# Side-chain replacements in a minibinder against a DUF7674 protein

The binder covered a mostly helical surface of a DUF7674 domain-containing protein from Gammaproteobacteria, where aromatic rings and valines lay among many acidic side chains.

Target sequence: MEFLGYGAQDFMYTEKMETFSQFTTNAIKRFDERTVKAHFEYMSNKLKQASKVEAEYIDVYYVESLMWDIKDKKAKQWGWSLLPNNLRALYREMWGDSDF

Starting minibinder, 73 residues: NNFSPDMTPAEIFAELMRQVYKRHGETMDKIKAAVNSGKPKSETRKLLAQAKKLEREIRSLRDAREAAIEAAQ

Predicted complex (target, then binder):
């Protein structure tokens, strides 16, 4: 990684968060329960201890990006069934629950 | 605007990257301040949407720079 100028650290953090969300979404697409539960538990615990700023980042960069490109309704419903309550609340606020 | 006709392609990409990272950092600073001071979510979500737009610009510039490097080989 080369020298990072002003603002690059924030983008690296938010980019990592979105990338992790895509890793979780891919695990949902392949029905990898162990991985999905591990990812969700990690992010749920992170949200429980988050500052106000970190909670907004989790909401917008992790939760908003989660499952957005899943076309398979069964996979999306299955992923929804595994969401911990605090992440599910954020997801419902962002996207509604009409598909679940 | 810090562009001139004398700039090399590498200098142009470096300046474009600096400008967009600067705008992104300023936007993220505004988000942090707004959240910490209790501003309504409608305000922070507007700033977050702006931040996500700038993040797309950063990715596009990285892709364009990589393509230019590849084409020069």
């Amino acid at each position: 990684m080369e020298f990072l100028g002003y603002g690059a650290q924030d983008f690296m953090y938010t980019e990592k968060m979105e990338t992790f969300s895509q890793f979780t979404t891919n695990a949902i697409k392949r029905f990898d329960e162990r991985t999905v539960k591990a990812h969700f538990e990690y992010m749920s615990n992170k949200l429980k201890q988050a500052s106000k700023v970190e909670a907004e980042y989790i909401d917008v960069y992790y939760v908003e990006s989660l499952m957005w490109d899943i076309k398979d309704k069964k996979a999306k419903q299955w992923g929804w069934s595994l969401l911990p309550n605090n992440l599910r609340a954020l997801y419902r606020e962002m996207w509604g629950d009409s598909d679940f | 605007n810090n562009f001139s006709p004398d700039m090399t392609p590498a200098e142009i990409f470096a300046e474009l990257m600096r400008q967009v990272y600067k705008r992104h950092g300023e936007t993220m600073d505004k988000i942090k301040a707004a959240v910490n001071s209790g501003k309504p979510k409608s305000e922070t979500r507007k700033l977050l949407a702006q931040a996500k737009k700038l993040e797309r610009e950063i990715r596009s510039l990285r892709d364009a720079r990589e393509a230019a490097i590849e084409a020069a080989q």

All structures and outcomes here were predicted computationally, and none was checked by experiment.

At the start, binder helix 1 ran past target Tyr6, Asp10 and Phe11 toward Val53. Binder helix 2 covered target Phe11, Val60 and Tyr61 and paired with nearby carboxylates. Each variant was built on the template, meaning the best design up to that point, and compared with it. Replaced residues always belong to the binder.

## Val35 to glycine, Glu55 to phenylalanine

Glycine in place of Val35, with phenylalanine in place of Glu55, was predicted to be strongly deleterious. Val35 had rested against target Lys52 and Val53, and Glu55 had hydrogen-bonded to target Thr14 and Tyr61. The variant could not be placed reliably, perhaps because glycine offers no side chain for packing and phenylalanine cannot form those bonds.

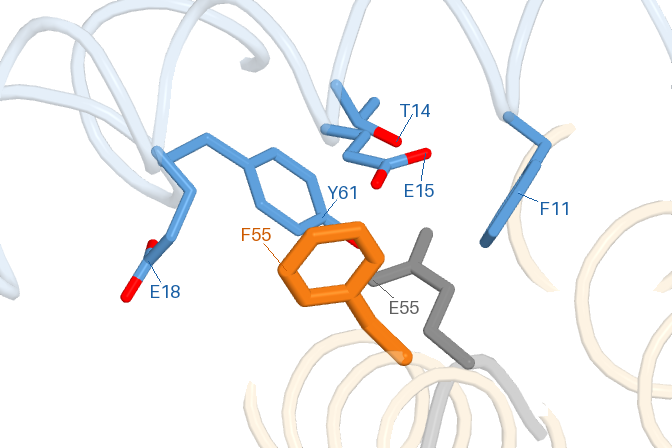
Glu55 (gray, old) replaced by phenylalanine (orange, new), with target Phe11, Thr14 and Tyr61 in blue. Throughout, dashed lines are the polar contacts of just the one model drawn; the description keeps to bonds found in a majority of the models.

## Arg45 to glutamate, Glu55 to aspartate

The variant with glutamate in place of Arg45 and aspartate in place of Glu55 was inferior by the score. Its binding geometry was uncertain. Arg45 had formed salt bridges with target Glu56 and Asp59, which might repel a glutamate, while the shorter aspartate may have fallen short of Glu55's partners.

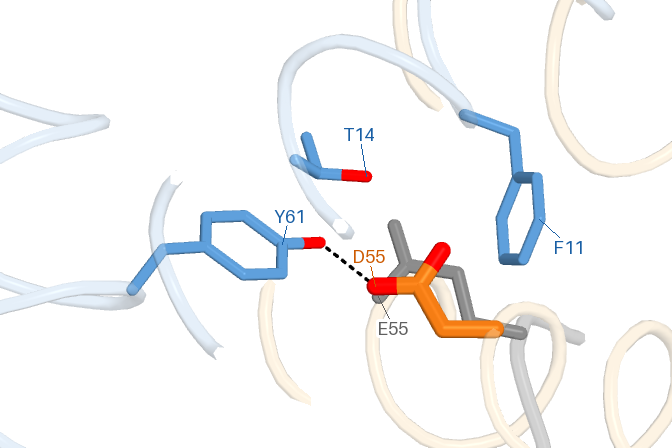
Aspartate in place of Glu55, near target Phe11, Thr14 and Tyr61.

## Arg45 to leucine, Arg59 to glutamine

Leucine in place of Arg45 and glutamine in place of Arg59 were together expected to reduce affinity. Both removed positive charge from helix 2, where Arg59 had paired with target Glu18. No dependable complex emerged, and reduced attraction to the acidic surface was one possible cause.

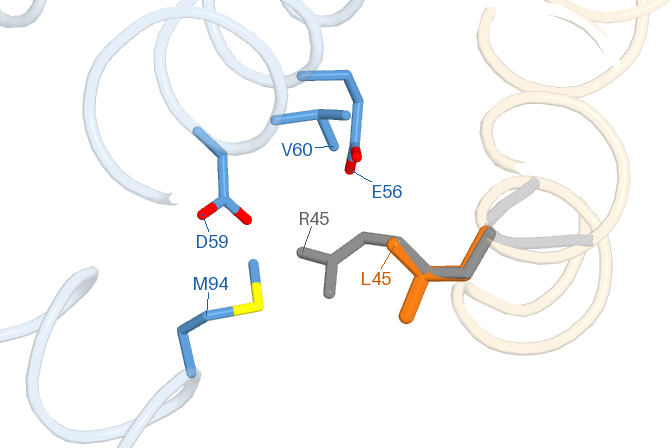
Leucine in place of Arg45, with target Glu56, Asp59 and Val60.

## Lys52 to isoleucine, Arg62 to tyrosine

With isoleucine in place of Lys52 and tyrosine in place of Arg62, the binder was predicted to bind far more weakly. Its Lys52 had bridged to target Glu64 and hydrogen-bonded to the backbone of target Val60, and its Arg62 had paired with target Glu15. Neither new residue is charged, which may explain why no convincing arrangement was found.

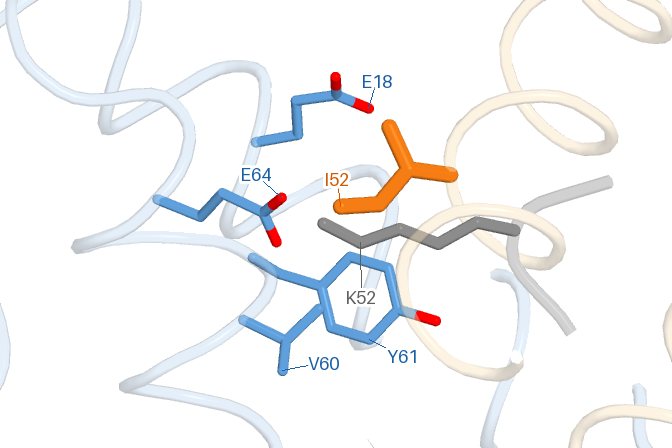
Isoleucine in place of binder Lys52, beside target Val60, Tyr61 and Glu64.

## Tyr21 to leucine, His24 to phenylalanine

Leucine in place of Tyr21 and phenylalanine in place of His24 gave a variant far superior by the score, which became the template. Both helix 1 positions still touched target Phe11, and Phe24 retained the contact with target Asp10, though Leu21 gave up target Ala8. Less polar side chains may have suited the target's phenyl ring, but neither replacement was tried alone.

Elsewhere, binder Val35 gained contact with target Glu56, and binder Arg59 with target Phe11. Binder Arg45 lost its salt bridges and its contact with target Val60, suggesting that these were dispensable.

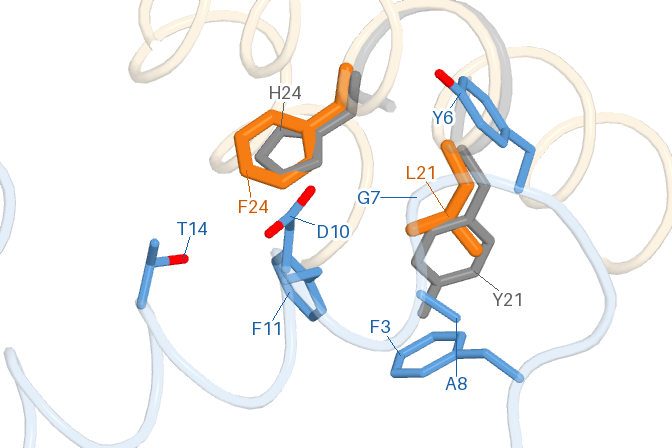
Leucine in place of Tyr21 and phenylalanine in place of His24, around target Ala8, Asp10 and Phe11.

## Phe24 to lysine, Val35 to tyrosine

Lysine in place of Phe24, combined with tyrosine in place of Val35, was expected to reduce affinity sharply. The modelled placement was unreliable. Lysine would put a charge beside target Phe11, and tyrosine may have been too bulky for the site at target Lys52, Val53 and Glu56.

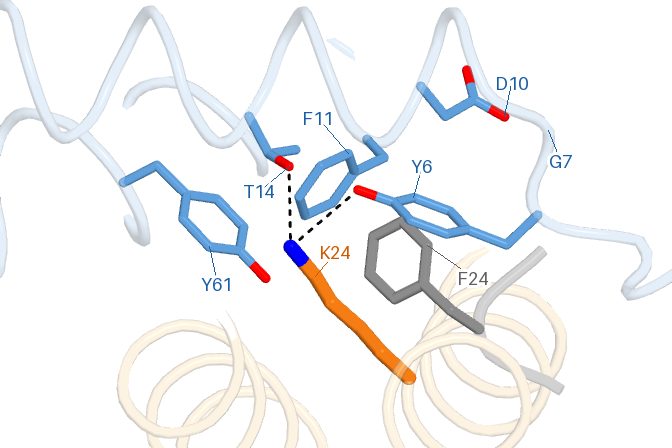
Lysine in place of Phe24, near target Asp10 and Phe11.

## Glu26 to aspartate, Arg45 to valine

A variant carrying aspartate in place of Glu26 and valine in place of Arg45 was expected to be a weaker binder. Either acid at position 26 only grazed target Tyr6, and valine lost the arginine's marginal contact with target Glu93. These small changes did not explain the outcome.

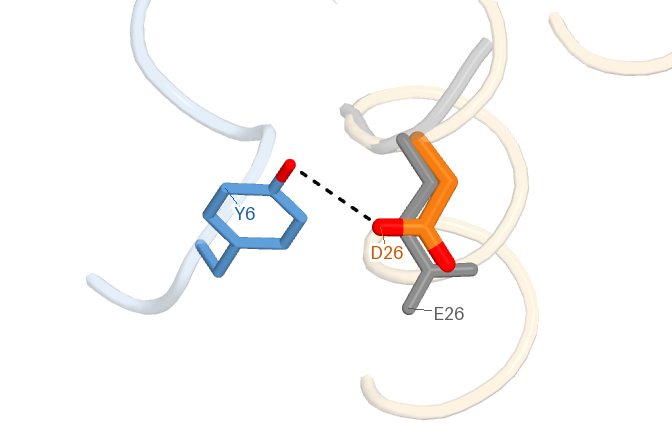
Aspartate in place of Glu26, beside target Tyr6.

## Lys22 to glutamate, Arg62 to glutamine

Glutamate in place of Lys22 and glutamine in place of Arg62 were predicted to be highly deleterious. Lys22 had bonded to target Tyr6 backbone to backbone, which need not depend on the side chain, whereas Arg62's bridge to target Glu15 required a charge. The complex was poorly defined, possibly because a more negative binder faced an acidic target.

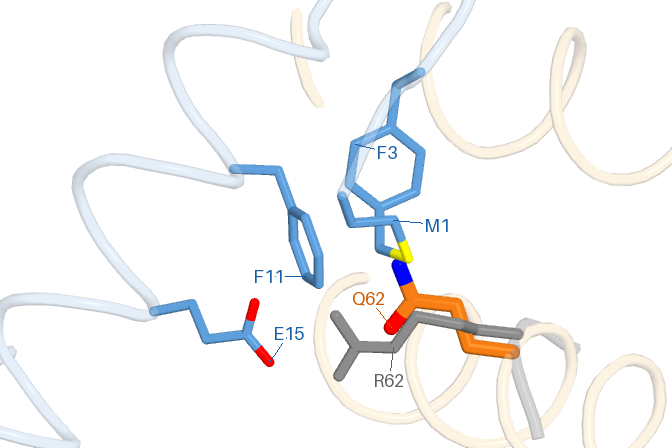
Glutamine in place of Arg62, overlaid on the template's pose near target Phe11 and Glu15.

## Glu26 to aspartate, Arg59 to lysine

Aspartate in place of Glu26, now with lysine in place of Arg59, was far inferior by the score. Asp26 still brushed target Tyr6, while Lys59 stayed against target Phe11 and even gained a salt bridge to target Glu18. Binder Leu21 shifted from target Phe11 to Ala8, a possible cost, but the contacts gave no clear reason for so large a decline.

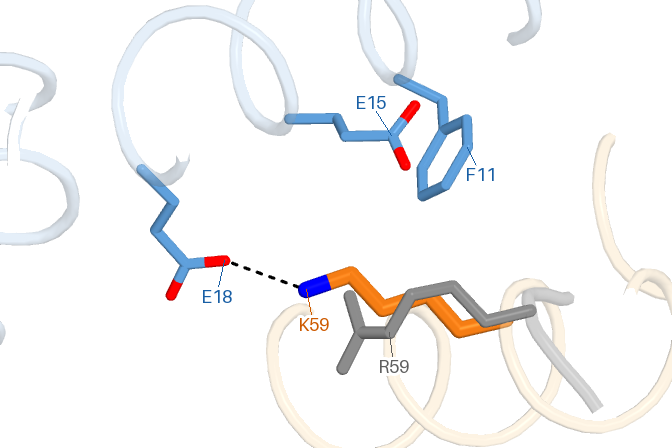
Lysine in place of Arg59, with target Phe11, Glu15 and Glu18.

## Glu55 to isoleucine, Arg59 to asparagine

Isoleucine in place of Glu55 and asparagine in place of Arg59 yielded a design predicted to bind much more weakly. Ile55 kept contact with target Phe11 and Tyr61 but lost the hydrogen bonds to target Thr14 and Tyr61, and Asn59 scarcely reached target Phe11. New packing by binder Leu21 and Arg45 apparently did not compensate.

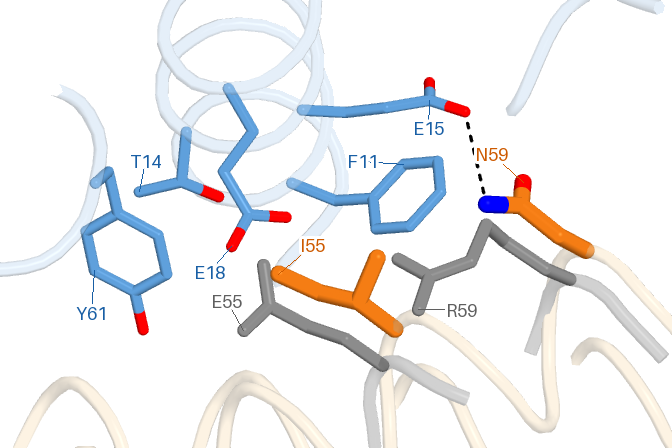
Isoleucine in place of Glu55 and asparagine in place of Arg59, near target Phe11, Thr14 and Tyr61.

## Lys32 to arginine, Val35 to isoleucine

Arginine in place of Lys32 and isoleucine in place of Val35 were expected to enhance affinity, and both entered the template. On helix 1, Arg32 preserved the salt bridge to target Asp10 and added a hydrogen bond to target Tyr57. Ile35 met target Lys52, Val53 and Glu56 as valine had. Arginine's extra hydrogen-bond donors, isoleucine's added bulk, or both may have helped.

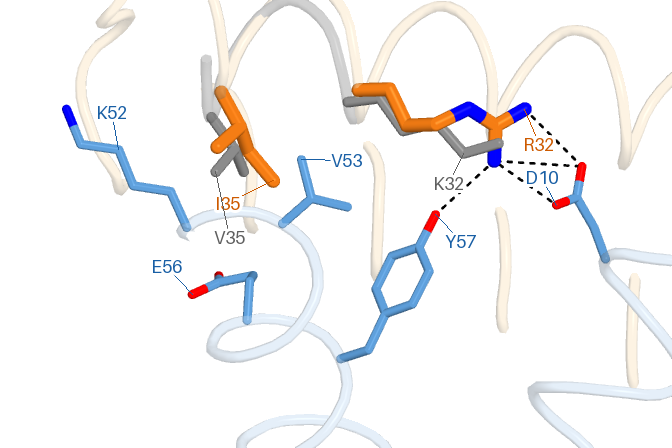
Arginine in place of Lys32 and isoleucine in place of Val35, with target Asp10, Val53 and Tyr57.

## Lys52 to tyrosine, Arg62 to methionine

With tyrosine in place of Lys52 and methionine in place of Arg62, the variant was expected to be a much weaker binder. In the template, these positions had formed salt bridges with target Glu18, Glu64 and Glu15. Removing both charges plausibly accounted for the lack of a well-defined complex.

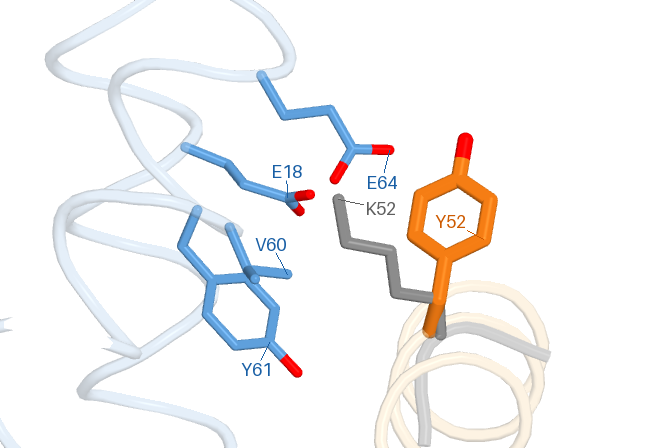
Tyrosine in place of binder Lys52, overlaid on the template's pose near target Glu18, Tyr61 and Glu64.

## Lys52 to glycine, Arg59 to methionine

Glycine in place of Lys52, alongside methionine in place of Arg59, was markedly inferior by the score. No trustworthy structure of the complex resulted. Both old residues had paired with target Glu18, and glycine also removed the chain that lay against target Tyr61, so both charge and packing may have suffered.

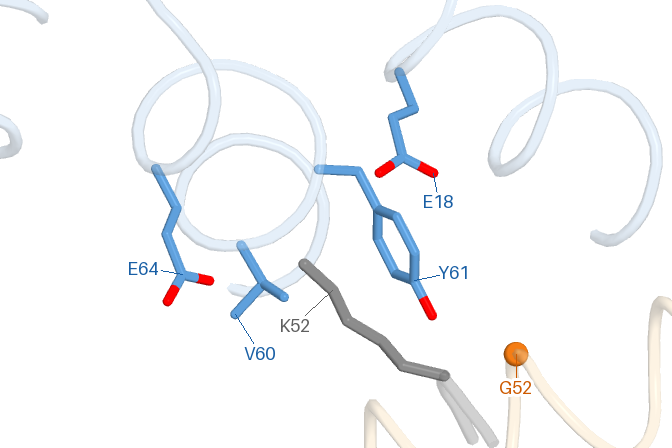
Glycine in place of binder Lys52, with target Glu18, Val60, Tyr61 and Glu64.

## Gly25 to alanine, Arg59 to tryptophan

Alanine in place of Gly25 and tryptophan in place of Arg59 were predicted to be severely deleterious. Ala25 met target Tyr6 more fully than glycine had, and Trp59 lay against target Phe11 and Glu15 without the bridge to target Glu18. That loss, or crowding by the new methyl group, may have outweighed the added packing.

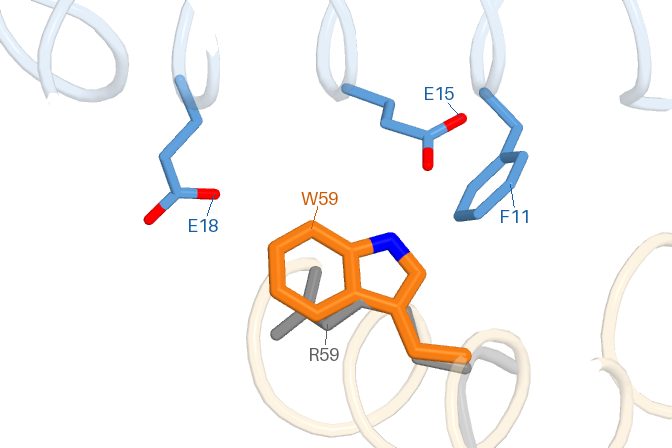
Tryptophan in place of Arg59, beside target Phe11, Glu15 and Glu18.

## Met28 to tryptophan, Glu55 to arginine

Tryptophan in place of Met28, with arginine in place of Glu55, was expected to reduce affinity greatly. Trp28 added target Tyr61 to its contacts, and Arg55 turned a like-charge approach to target Glu18 into a salt bridge. However, Glu55's hydrogen bonds disappeared, and binder Lys52 lost its bonds to target Glu18 and the Val60 backbone. The arginine may have competed with that lysine.

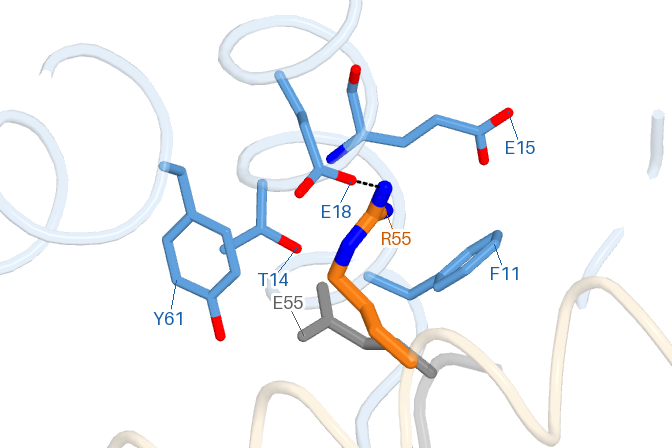
Arginine in place of Glu55, among target Thr14, Glu18 and Tyr61.

## Arg18 to valine, Ile58 to serine

The design with valine in place of Arg18 and serine in place of Ile58 was predicted to bind far more weakly. Val18 settled against target Phe3, which arginine had only skimmed, and Ser58 still touched target Phe11. The contacts left the result unexplained, although a small polar serine probably covered that ring less well.

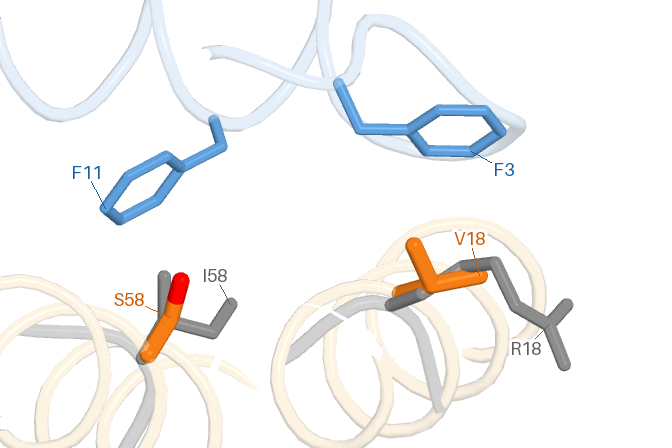
Valine in place of Arg18 and serine in place of Ile58, with target Phe3 and Phe11.

## Ile31 to valine, Leu48 to phenylalanine

Valine in place of Ile31 and phenylalanine in place of Leu48 were predicted to be beneficial and were carried into the template. Leu48 had touched target Glu56 and Val60, and the phenyl ring extended this patch to target Tyr57 and Tyr61. Val31 made only glancing contact with target Tyr57. Broader aromatic packing was a likely contributor, though the smaller valine may have made room for it.

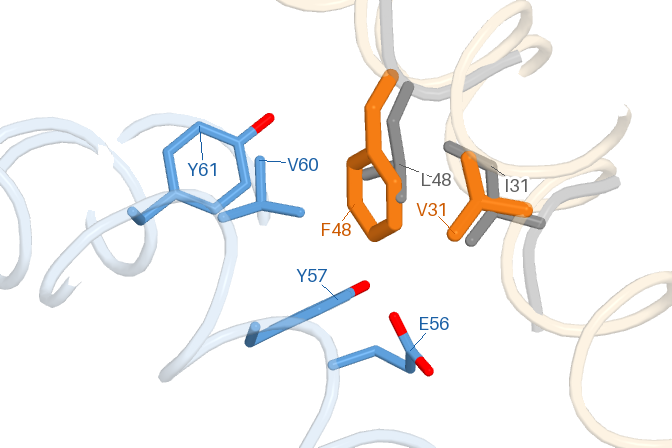
Valine in place of Ile31 and phenylalanine in place of Leu48, near target Tyr57, Val60 and Tyr61.

## Lys41 to valine, Ala51 to valine

Valine in place of both Lys41 and Ala51 was far inferior by the score. Lys41 had bridged target Glu56 and Glu93, whereas Val41 had no consistent partner. Position 51 remained at the fringe of target Tyr61. Binder Arg59 also lost its bridge to target Glu18, so diminished charge pairing was a plausible cause.

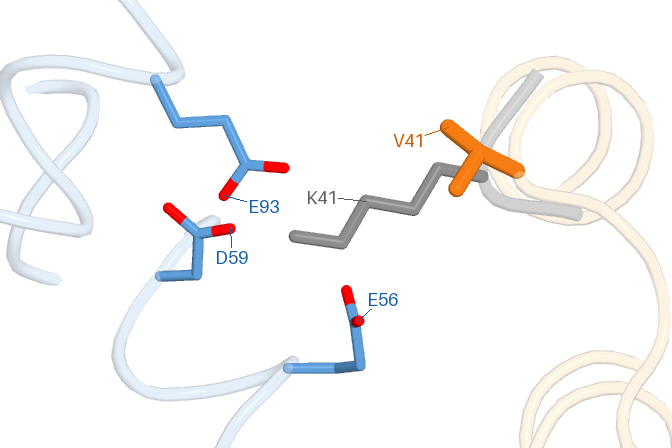
Valine in place of Lys41, with target Glu56, Asp59 and Glu93.

## The final design and what the target wants

The best design carried Leu21, Phe24, Val31, Arg32, Ile35 and Phe48. It was far superior to the start by the score, and its interface was modelled with confidence.

Final sequence: NNFSPDMTPAEIFAELMRQVLKRFGETMDKVRAAINSGKPKSETRKLFAQAKKLEREIRSLRDAREAAIEAAQ

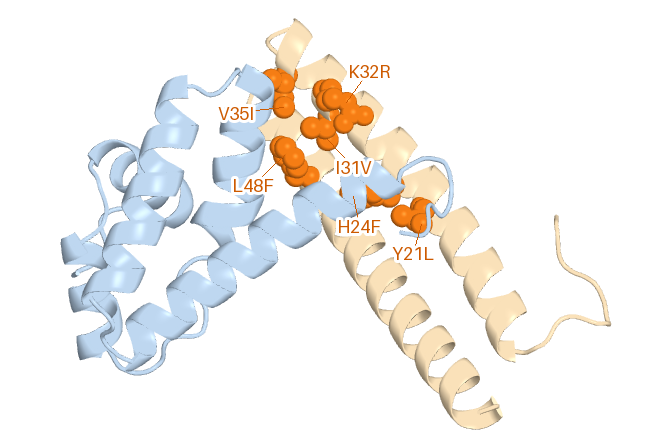
The final complex, with the target pale blue, the binder pale orange and side chains that differ from the start as orange spheres.

Because replacements came in pairs, preferences at single positions remain inferences. The predictions favored nonpolar side chains at binder positions 21, 24 and 58 around target Phe11, an aromatic ring at 48 against target Tyr57 and Tyr61, and a branched aliphatic residue at 35 beside target Val53.

They also favored long basic side chains facing the target's acids: binder Arg32 at Asp10, Lys41 at Glu56 and Glu93, Lys52 at Glu18 and Glu64, Arg59 at Glu18, and Arg62 at Glu15. Binder Glu55, hydrogen-bonded to target Thr14 and Tyr61, was best retained despite the like charge nearby.

The predictions argued against neutralizing those basic residues, putting polar side chains at 24 or 58, or trading established hydrogen bonds and salt bridges for bulk. They favored refining the packing while keeping that polar network in place.